The target is the nickel-type superoxide dismutase maturation protease from an Acidobacteriota bacterium, possibly just one domain of it.

Target sequence: MLIGLGLFRRVRVSGHSMSPLLNDGDEVLVNMKAYVKSAPQMGDLVLSRHPLKRDLHIIKKVERMEPDGRLHLHGINHLESTDSRSFGAVGVRSILGKVVSIVATKTS

Starting nanobody, numbered sequentially along the chain: QVQLVESGGGLVQPGRSLRLSCAASGYISSNDDVAWYRQAPGKQRELVASIGPGGRINYADSVKGRFTISRDNGKNTVYLQMNSLKPEDTAVYYCNVVFKNYWGQGTQVTVSS

Here is the predicted structure of the unmutated complex.
């Protein structure tokens, strides 16, 4: 695991849009280089810039792809997610990395 | 590549039980998160349950208390025990290795009188 080399980033989940898969306070590992040479795929969990709130980063699932390459990002918690169903598809350049694991906390 | 095969679906009456299995033909690490999703006709695919490292388990509110996800010790198999089935549980059920985006073909569960 290359956390100390800048290839991976530990990100804390905030909110409920990905519940119950990812819950508020969980930490995930994001591969910040996942999409340098490859495009996001349907089903990927991604870290993205929010299209309307410049300093906000969001974690969502790639639900589908437009023919022009733009992505529809959805939270899996339909009742609690503000996502592409509200703000539309996002450009690939908004995608910062791929979520590749949950960092398990042993305080279960 | 890992191939996933779901099994155990069928037609049952309301109130009955089914046990679904997700068997992997290859590597599923104990560090992988595995999830069950379902999709009814005309609806979005929704998460049902997930199991992760250290036995971390989550359920959708609609199935909590009725469904149980588990992982076989030493085997690449994940189960979904579905009790007190309702017509609303009718769907194709899929297993998924979450962060590797592996999916099975799905197994049909139909709950009907």
């Amino acid at each position: 695991m290359l956390i100390g080399l800048g290839l991976f980033r530990r990100v804390r989940v905030s909110g409920h849009s990905m519940s119950p898969l990812l819950n508020d306070g969980d930490e995930v590992l994001v591969n910040m280089k996942a999409y340098v040479k490859s495009a996001p795929q349907m089903g990927d969990l991604v870290l993205s810039r929010h299209p309307l709130k410049r300093d906000l980063h969001i974690i969502k699932k790639v639900e589908r792809m437009e023919p022009d390459g733009r992505l529809h990002l959805h939270g899996i918690n339909h009742l609690e997610s503000t996502d592409s169903r509200s703000f539309g598809a996002v450009g690939v350049r908004s995608i910062l990395g791929k979520v590749v694991s949950i960092v398990a906390t042993k305080t279960s | 590549q890992v191939q996933l095969v779901e099994s155990g679906g069928g037609l049952v009456q309301p109130g009955r039980s089914l046990r679904l299995s997700c068997a992997a033909s290859g590597y599923i690490s104990s560090n992988d998160d595995v999830a069950w999703y379902r999709q009814a006709p005309g609806k979005q695919r929704e998460l049902v349950a997930s199991i992760g490292p250290g036995g971390r388990i989550n359920y959708a509110d609609s199935v909590k208390g009725r469904f149980t996800i588990s992982r076989d010790n030493g085997k690449n198999t994940v189960y979904l025990q579905m009790n007190s089935l309702k017509p609303e549980d009718t769907a194709v059920y899929y297993c998924n290795v979450v962060f590797k985006n592996y999916w099975g073909q799905g197994t049909q569960v139909t709950v009907s009188s």

All structures here are computed, and every effect on binding is inferred from those models rather than measured.

## Round 1: N31->G/N58->W

The binder's N31, in CDR1, has no steady contact with the target. Its N58, in CDR2, packs against target P20 and hydrogen-bonds to that residue's backbone and to target N23.

Predicted binding is much weaker, and the starting design remains the incumbent. The variant has no reliable pose from which to read contacts. Tryptophan cannot reproduce asparagine's hydrogen bonding and glycine loosens a loop, but either edit, or their combination, could be responsible.

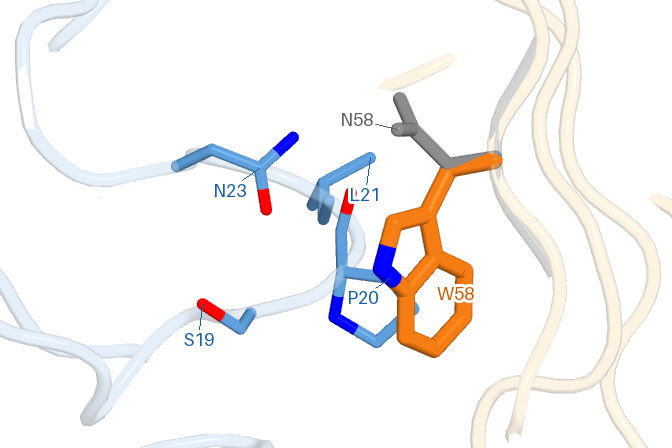
N58->W, overlaid on the starting pose near target P20 and N23, with the old side chain gray, the new one orange and target residues blue. In every panel, a dashed line is a polar contact in that particular model; the discussion ignores those that don't recur across predictions.

## Round 2: R56->V

In CDR2, the binder's R56 forms a salt bridge with target D26.

The modelled interaction gets weaker, so the edit is dropped. No trustworthy pose emerges, but valine is short and uncharged and cannot pair with an aspartate. Losing the salt bridge is the likely cost.

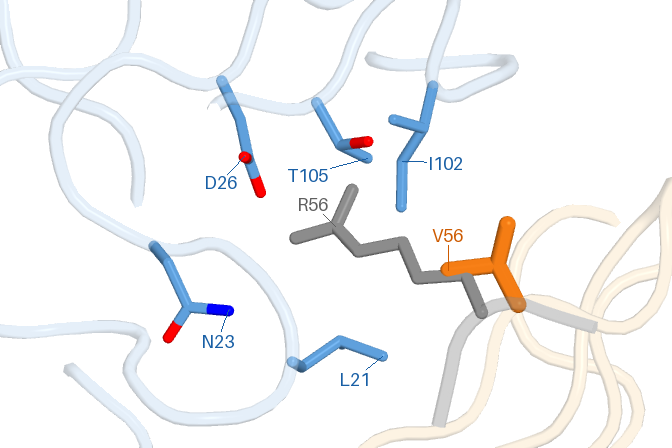
R56->V beside target L21, N23 and D26.

## Round 3: D33->I/K100->G

The binder's D33, in CDR1, only grazes target I102, while its K100, in CDR3, makes no lasting contact.

Together the edits are expected to help greatly, and the variant becomes the incumbent. I33 packs against target L21 and I102, and G100 brushes target K98. Elsewhere, binder N31 gains a backbone-to-backbone hydrogen bond with target I102, binder P53 packs on that same residue, and binder V98 reaches target L45. Framework Q44 loses its hydrogen bond to target H78.

Isoleucine plausibly suits this greasy surface better than aspartate, whose charge is costly to bury. Removing a lysine near target K98 may also ease repulsion, so the credit belongs to the pair.

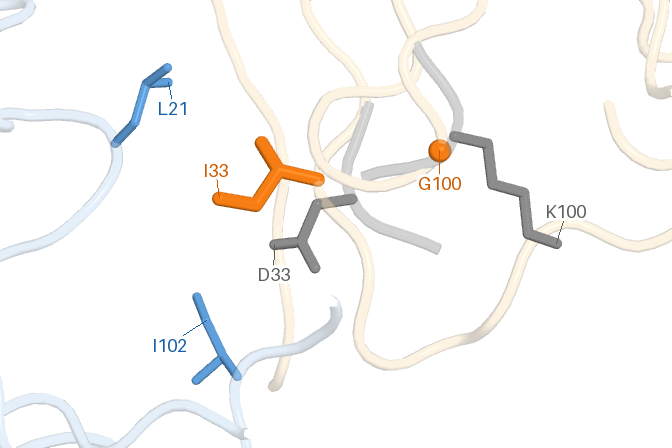
D33->I/K100->G with target L21 and I102.

## Round 4: R56->L

In the new incumbent, binder R56 both pairs with target D26 and hydrogen-bonds to the backbone of target L21.

With leucine, predicted binding is far weaker, and arginine stays. L56 rests against target T105, and framework L47 picks up target I76. That added packing apparently cannot replace the polar bonds of the arginine tip.

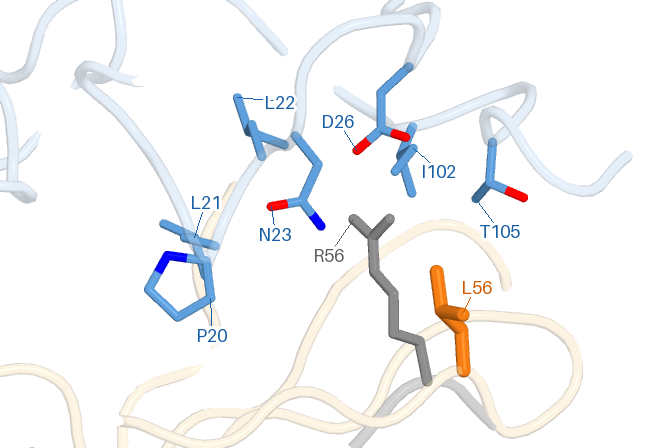
R56->L among target L21, D26 and T105.

## Round 5: S50->L/F99->M

Binder S50, in CDR2, lies at the edge of contact with target L21. Binder F99, in CDR3, packs into a largely hydrophobic patch formed by target L22, L45, V99, V100, S101 and I102.

The modelled interaction weakens sharply, and neither edit is kept. L50 packs on target L21 and binder R56 on target N23, but M99 misses target L22. The binder also loses the backbone bond from N31 to target I102, the packing of L47 on target L21, and the bond from N58 to target P20. Flexible methionine may fill the patch less well than a ring, or leucine may nudge its neighbors out of place.

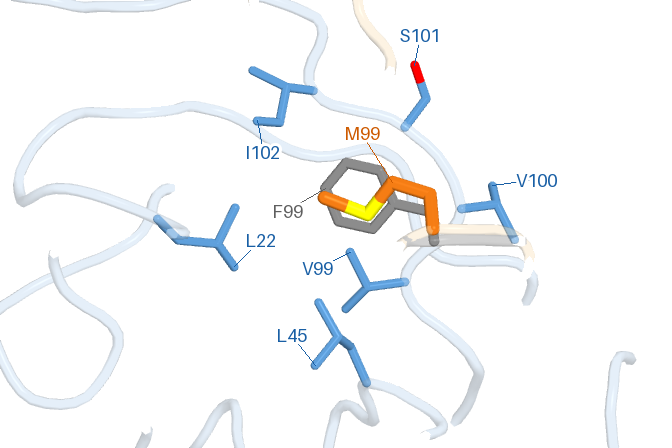
F99->M against target L22, L45 and the stretch from V99 to I102.

## Round 6: I33->V/R56->S

The binder's I33 sits against target L21 and I102, and its R56 bonds to target D26 and the L21 backbone.

This pair is expected to hurt badly and is set aside. V33 keeps target I102 but loses L21, while S56 finds no stable partner. Binder N31 loses its backbone bond, and binder F99 slips off target L22. Both new side chains are probably too short, although the earlier results at position 56 suggest that losing arginine could explain much of the drop.

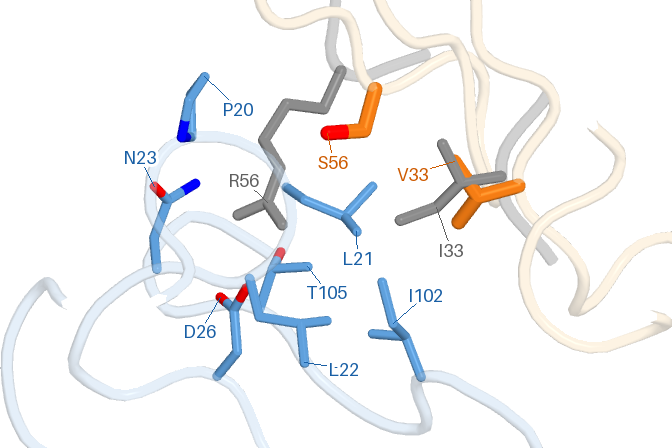
I33->V/R56->S near target L21, D26 and I102.

## Round 7: S50->T/N58->W

Binder S50 makes only glancing contact with target L21. Binder N58 packs on target P20 and hydrogen-bonds to its backbone.

Predicted binding is stronger, and both edits join the incumbent. T50 still only skims target L21, and W58 packs on P20 without the hydrogen bond. Binder L47 also loses its packing on target L21, and binder R56 its bond to that residue's backbone.

Aromatic rings often stack well against proline, which may outweigh these losses, though threonine's share is unknown. N58->W was also part of the setback in round 1, so a result for a pair in one background does not settle the worth of either edit.

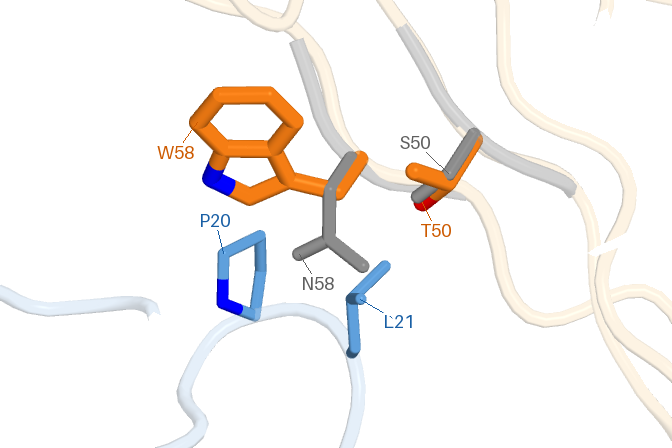
S50->T/N58->W beside target P20 and L21.

## Round 8: N31->G

The binder's N31 holds target I102 through a hydrogen bond between their backbones.

The modelled interaction gets stronger, and G31 is carried forward. The same bond persists and no new contact appears, so the contacts do not explain the gain. Glycine may let CDR1 adopt the bonding geometry with less strain. Both edits from round 1 are now in the incumbent, which suggests that their value depends on the changes made in between.

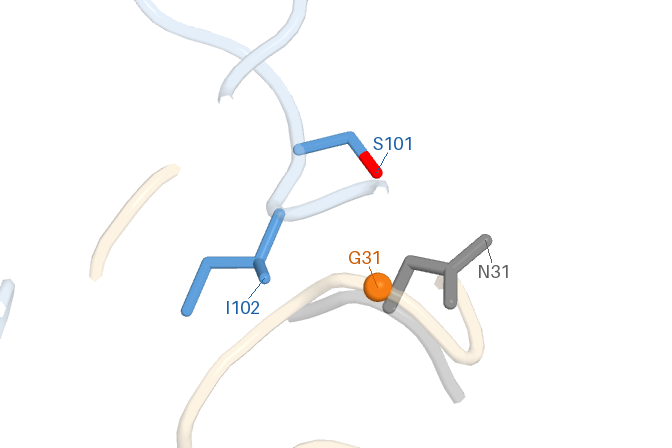
N31->G next to target S101 and I102.

## Round 9: P53->L

In CDR2, binder P53 packs against target I102.

Predicted binding is essentially unchanged, so the incumbent keeps proline. L53 retains target I102 and extends to V103. The extra reach may be offset by the loss of proline's rigidity, or may simply add little. A longer list of contacts need not mean a better interface.

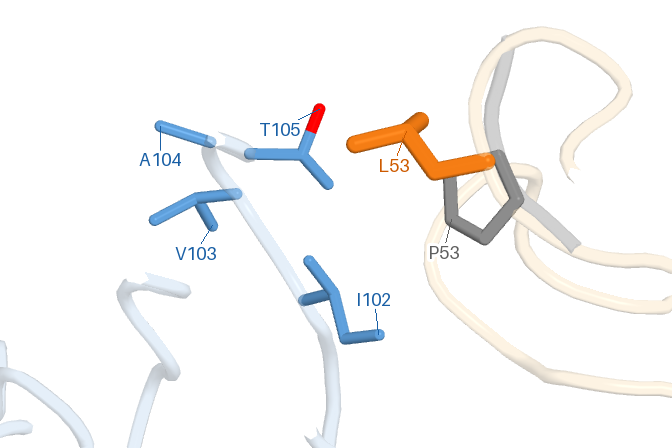
P53->L along target I102, V103, A104 and T105.

## Round 10: F99->V

The ring of binder F99 lies against target L22, L45 and the strand from V99 to I102.

Valine is expected to hurt severely and is discarded. It still touches the strand but reaches neither target L22 nor L45. Binder G31 loses its backbone bond, and binder P53 shifts from target I102 to T105. The smaller side chain probably underfills the patch, letting the neighboring loops drift.

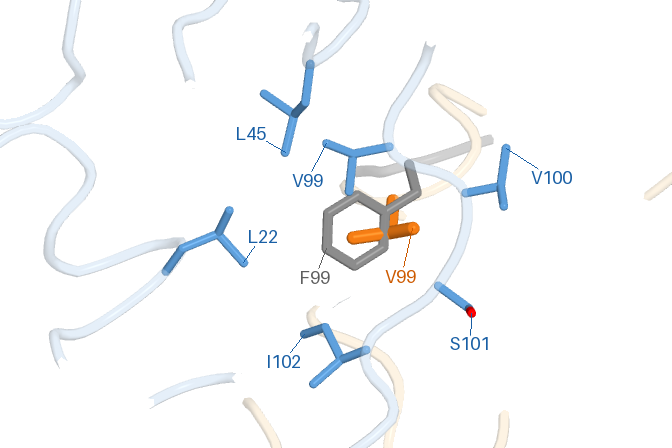
F99->V facing target L22, L45 and V99 to I102.

## Round 11: F99->Y

This edit adds a hydroxyl to binder F99, the ring that contacts target L22, L45 and V99 to I102.

The modelled interaction becomes much weaker, and phenylalanine stays. The variant cannot be placed with confidence, so any explanation is tentative. The hydroxyl may crowd a snug site or be buried without a hydrogen-bond partner.

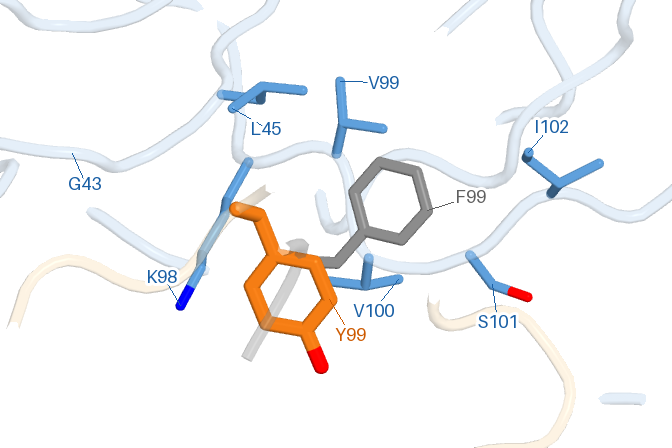
F99->Y, superimposed on the incumbent's pose, with target G43, L45 and K98 to I102.

## Round 12: I33->L/N101->H

Binder I33 packs on target L21 and I102. Binder N101, in CDR3, lies against target G43 and hydrogen-bonds to target D44 and the backbone of M42.

Predicted binding falls a long way, and the incumbent stands. L33 keeps the same partners, and binder R56 regains its bond to the target L21 backbone. H101 still packs on target G43 but makes neither of asparagine's hydrogen bonds. Their loss is the more visible explanation, though leucine's different branching could also matter.

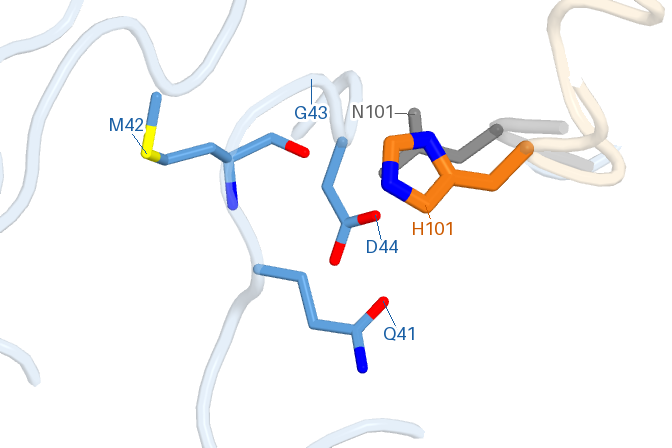
N101->H beside target Q41, M42, G43 and D44.

## Round 13: R56->M

The incumbent's R56 contacts the target through its salt bridge to D26.

Methionine makes the modelled interaction far weaker and is not adopted. Like leucine before it, M56 settles on target T105. It offers much of arginine's length without the charged tip, so reach alone appears insufficient here.

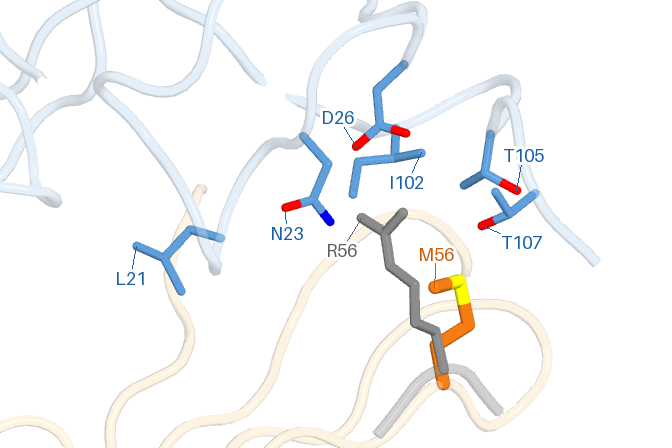
R56->M near target D26, T105 and T107.

## Round 14: R56->Q/F99->M

Binder R56 pairs with target D26, while binder F99 spans target L22, L45 and V99 to I102.

The combination is expected to hurt greatly, and the incumbent is retained. Q56 merely brushes target T107, and M99 keeps the strand but loses target L22 and L45. A neutral amide seems a poor stand-in for the charge, as does a flexible chain for the ring, though their costs cannot be separated.

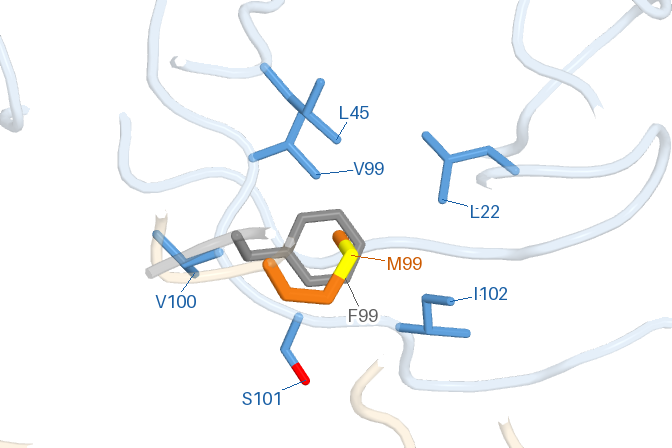
F99->M with target L22, L45 and V99 to I102.

## Round 15: N101->Y

The small amide of binder N101 sits by target G43, bonding to target D44 and the M42 backbone.

Predicted binding is much weaker with tyrosine, so asparagine remains. The model offers no dependable pose. A bulky ring probably cannot fit so close to the target backbone while keeping those bonds, a reading consistent with the contacts histidine lost.

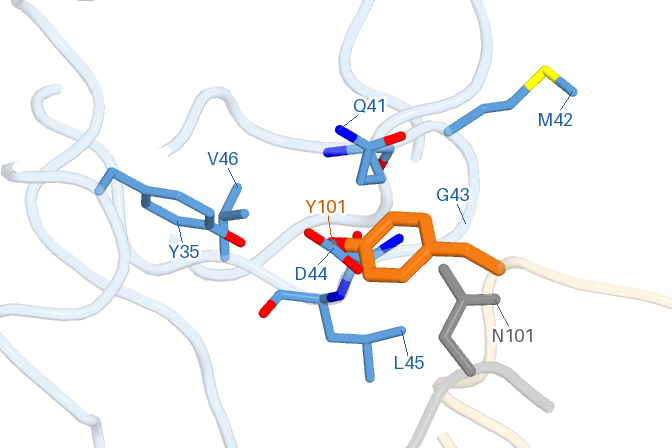
N101->Y, placed on the incumbent's pose, among target M42, G43, D44 and L45.

## Round 16: R56->E/F99->W

These edits reverse the charge of binder R56, the partner of target D26, and enlarge binder F99, which packs between target L22, L45 and V99 to I102.

The modelled interaction weakens drastically, and both are rejected. With the pose uncertain, only general chemistry can guide us. Glutamate would be expected to repel target D26, and tryptophan may be too large for the patch.

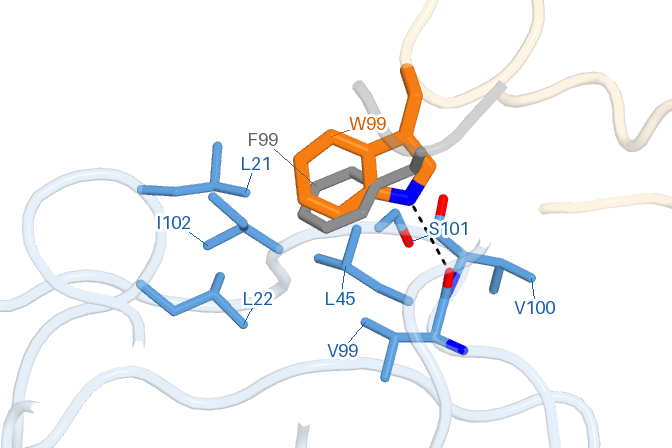
F99->W near target L21, L22, L45 and V99 to I102.

## Round 17: G31->A/F99->Y

Binder G31 makes the backbone bond to target I102, and binder F99 occupies the adjacent patch around target L22 and L45.

Predicted binding is far weaker, and the incumbent is unchanged. No credible pose is found. Tyrosine alone caused a large drop in round 11, so this round says little about alanine, except that it does not rescue the variant.

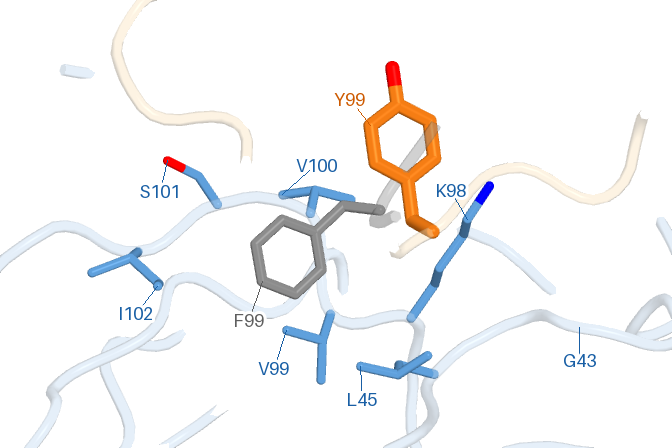
F99->Y, mapped onto the incumbent's pose, beside target G43, L45 and K98 to I102.

## Round 18: R56->Y/V98->M

Binder R56 supplies the salt bridge to target D26. Binder V98, in CDR3, packs against target L21 and L45.

These edits are expected to do considerable harm and are left behind. The binder's placement is unresolved. Tyrosine removes the positive charge, as every replacement at position 56 has, and that may suffice to explain the drop. Whether methionine fits at 98 remains open.

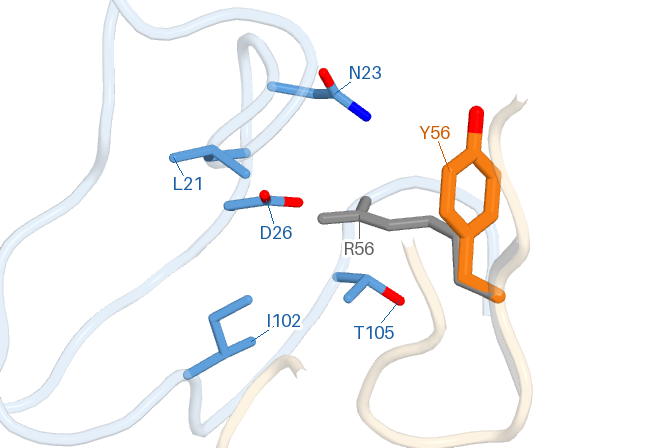
R56->Y, drawn on the incumbent's pose, near target L21, N23 and D26.

## Round 19: G100->Q/N101->F

Binder G100 lightly touches target K98. Next to it, binder N101 packs on target G43 and bonds to target M42 and D44.

The modelled interaction gets much weaker, and neither edit is taken up. Again the pose is unreliable. Phenylalanine's side chain cannot make asparagine's hydrogen bonds, and glutamine may restrict a backbone shape that glycine allows, but the pair does not isolate either effect.

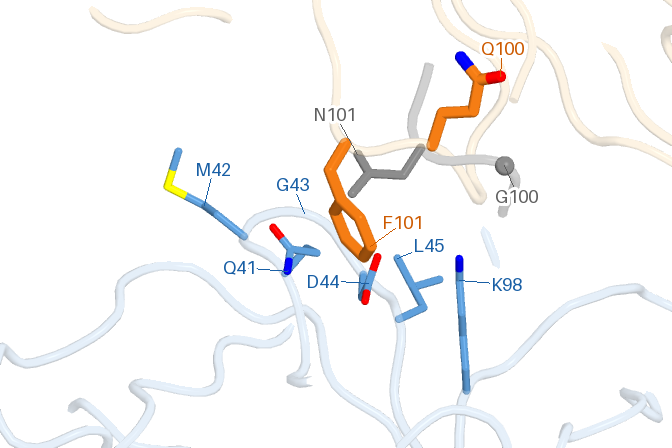
G100->Q/N101->F, set on the incumbent's pose, with target M42, G43, D44 and K98.

## What the predictions favor

The best design is the incumbent from round 8, carrying N31->G/D33->I/S50->T/N58->W/K100->G. Its interface is modelled confidently, and its predicted binding is much stronger than that of the start.

Final sequence: QVQLVESGGGLVQPGRSLRLSCAASGYISSGDIVAWYRQAPGKQRELVATIGPGGRIWYADSVKGRFTISRDNGKNTVYLQMNSLKPEDTAVYYCNVVFGNYWGQGTQVTVSS

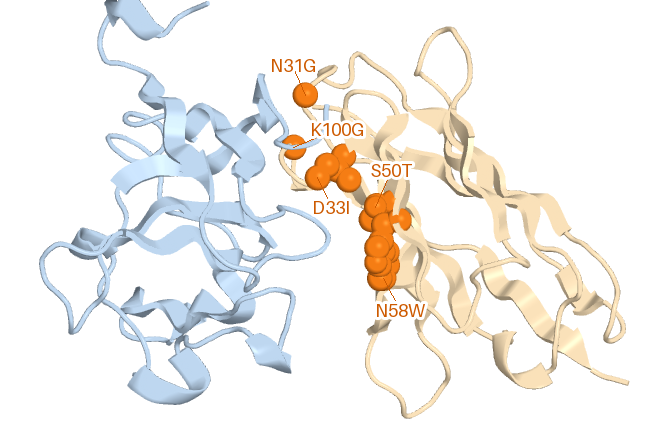
The final complex, with the target pale blue, the binder pale orange and the side chains that differ from the start as orange spheres.

The predictions favor a hydrophobic center with specific polar contacts around it. Phenylalanine at binder position 99 covers target L22, L45 and V99 to I102. Beside it, binder I33 packs on target L21 and I102, and binder V98 on target L21 and L45. Binder W58 and framework L47 rest on target P20. Position 53 accepts proline or leucine against target I102.

The polar contacts call for arginine at binder position 56, paired with target D26, and asparagine at 101, bonded to target D44 and the M42 backbone. Glycine is preferred to asparagine at binder position 31, whose backbone bonds to target I102. The support for binder I33, T50, W58 and G100 comes from paired edits, so their individual worth is less certain.

The models argue against removing the positive charge at binder position 56, shrinking the ring at 99 or adding a hydroxyl to it, and putting a bulky ring at 101. Extra hydrophobic contact at the rim is not predicted to make up for a lost salt bridge.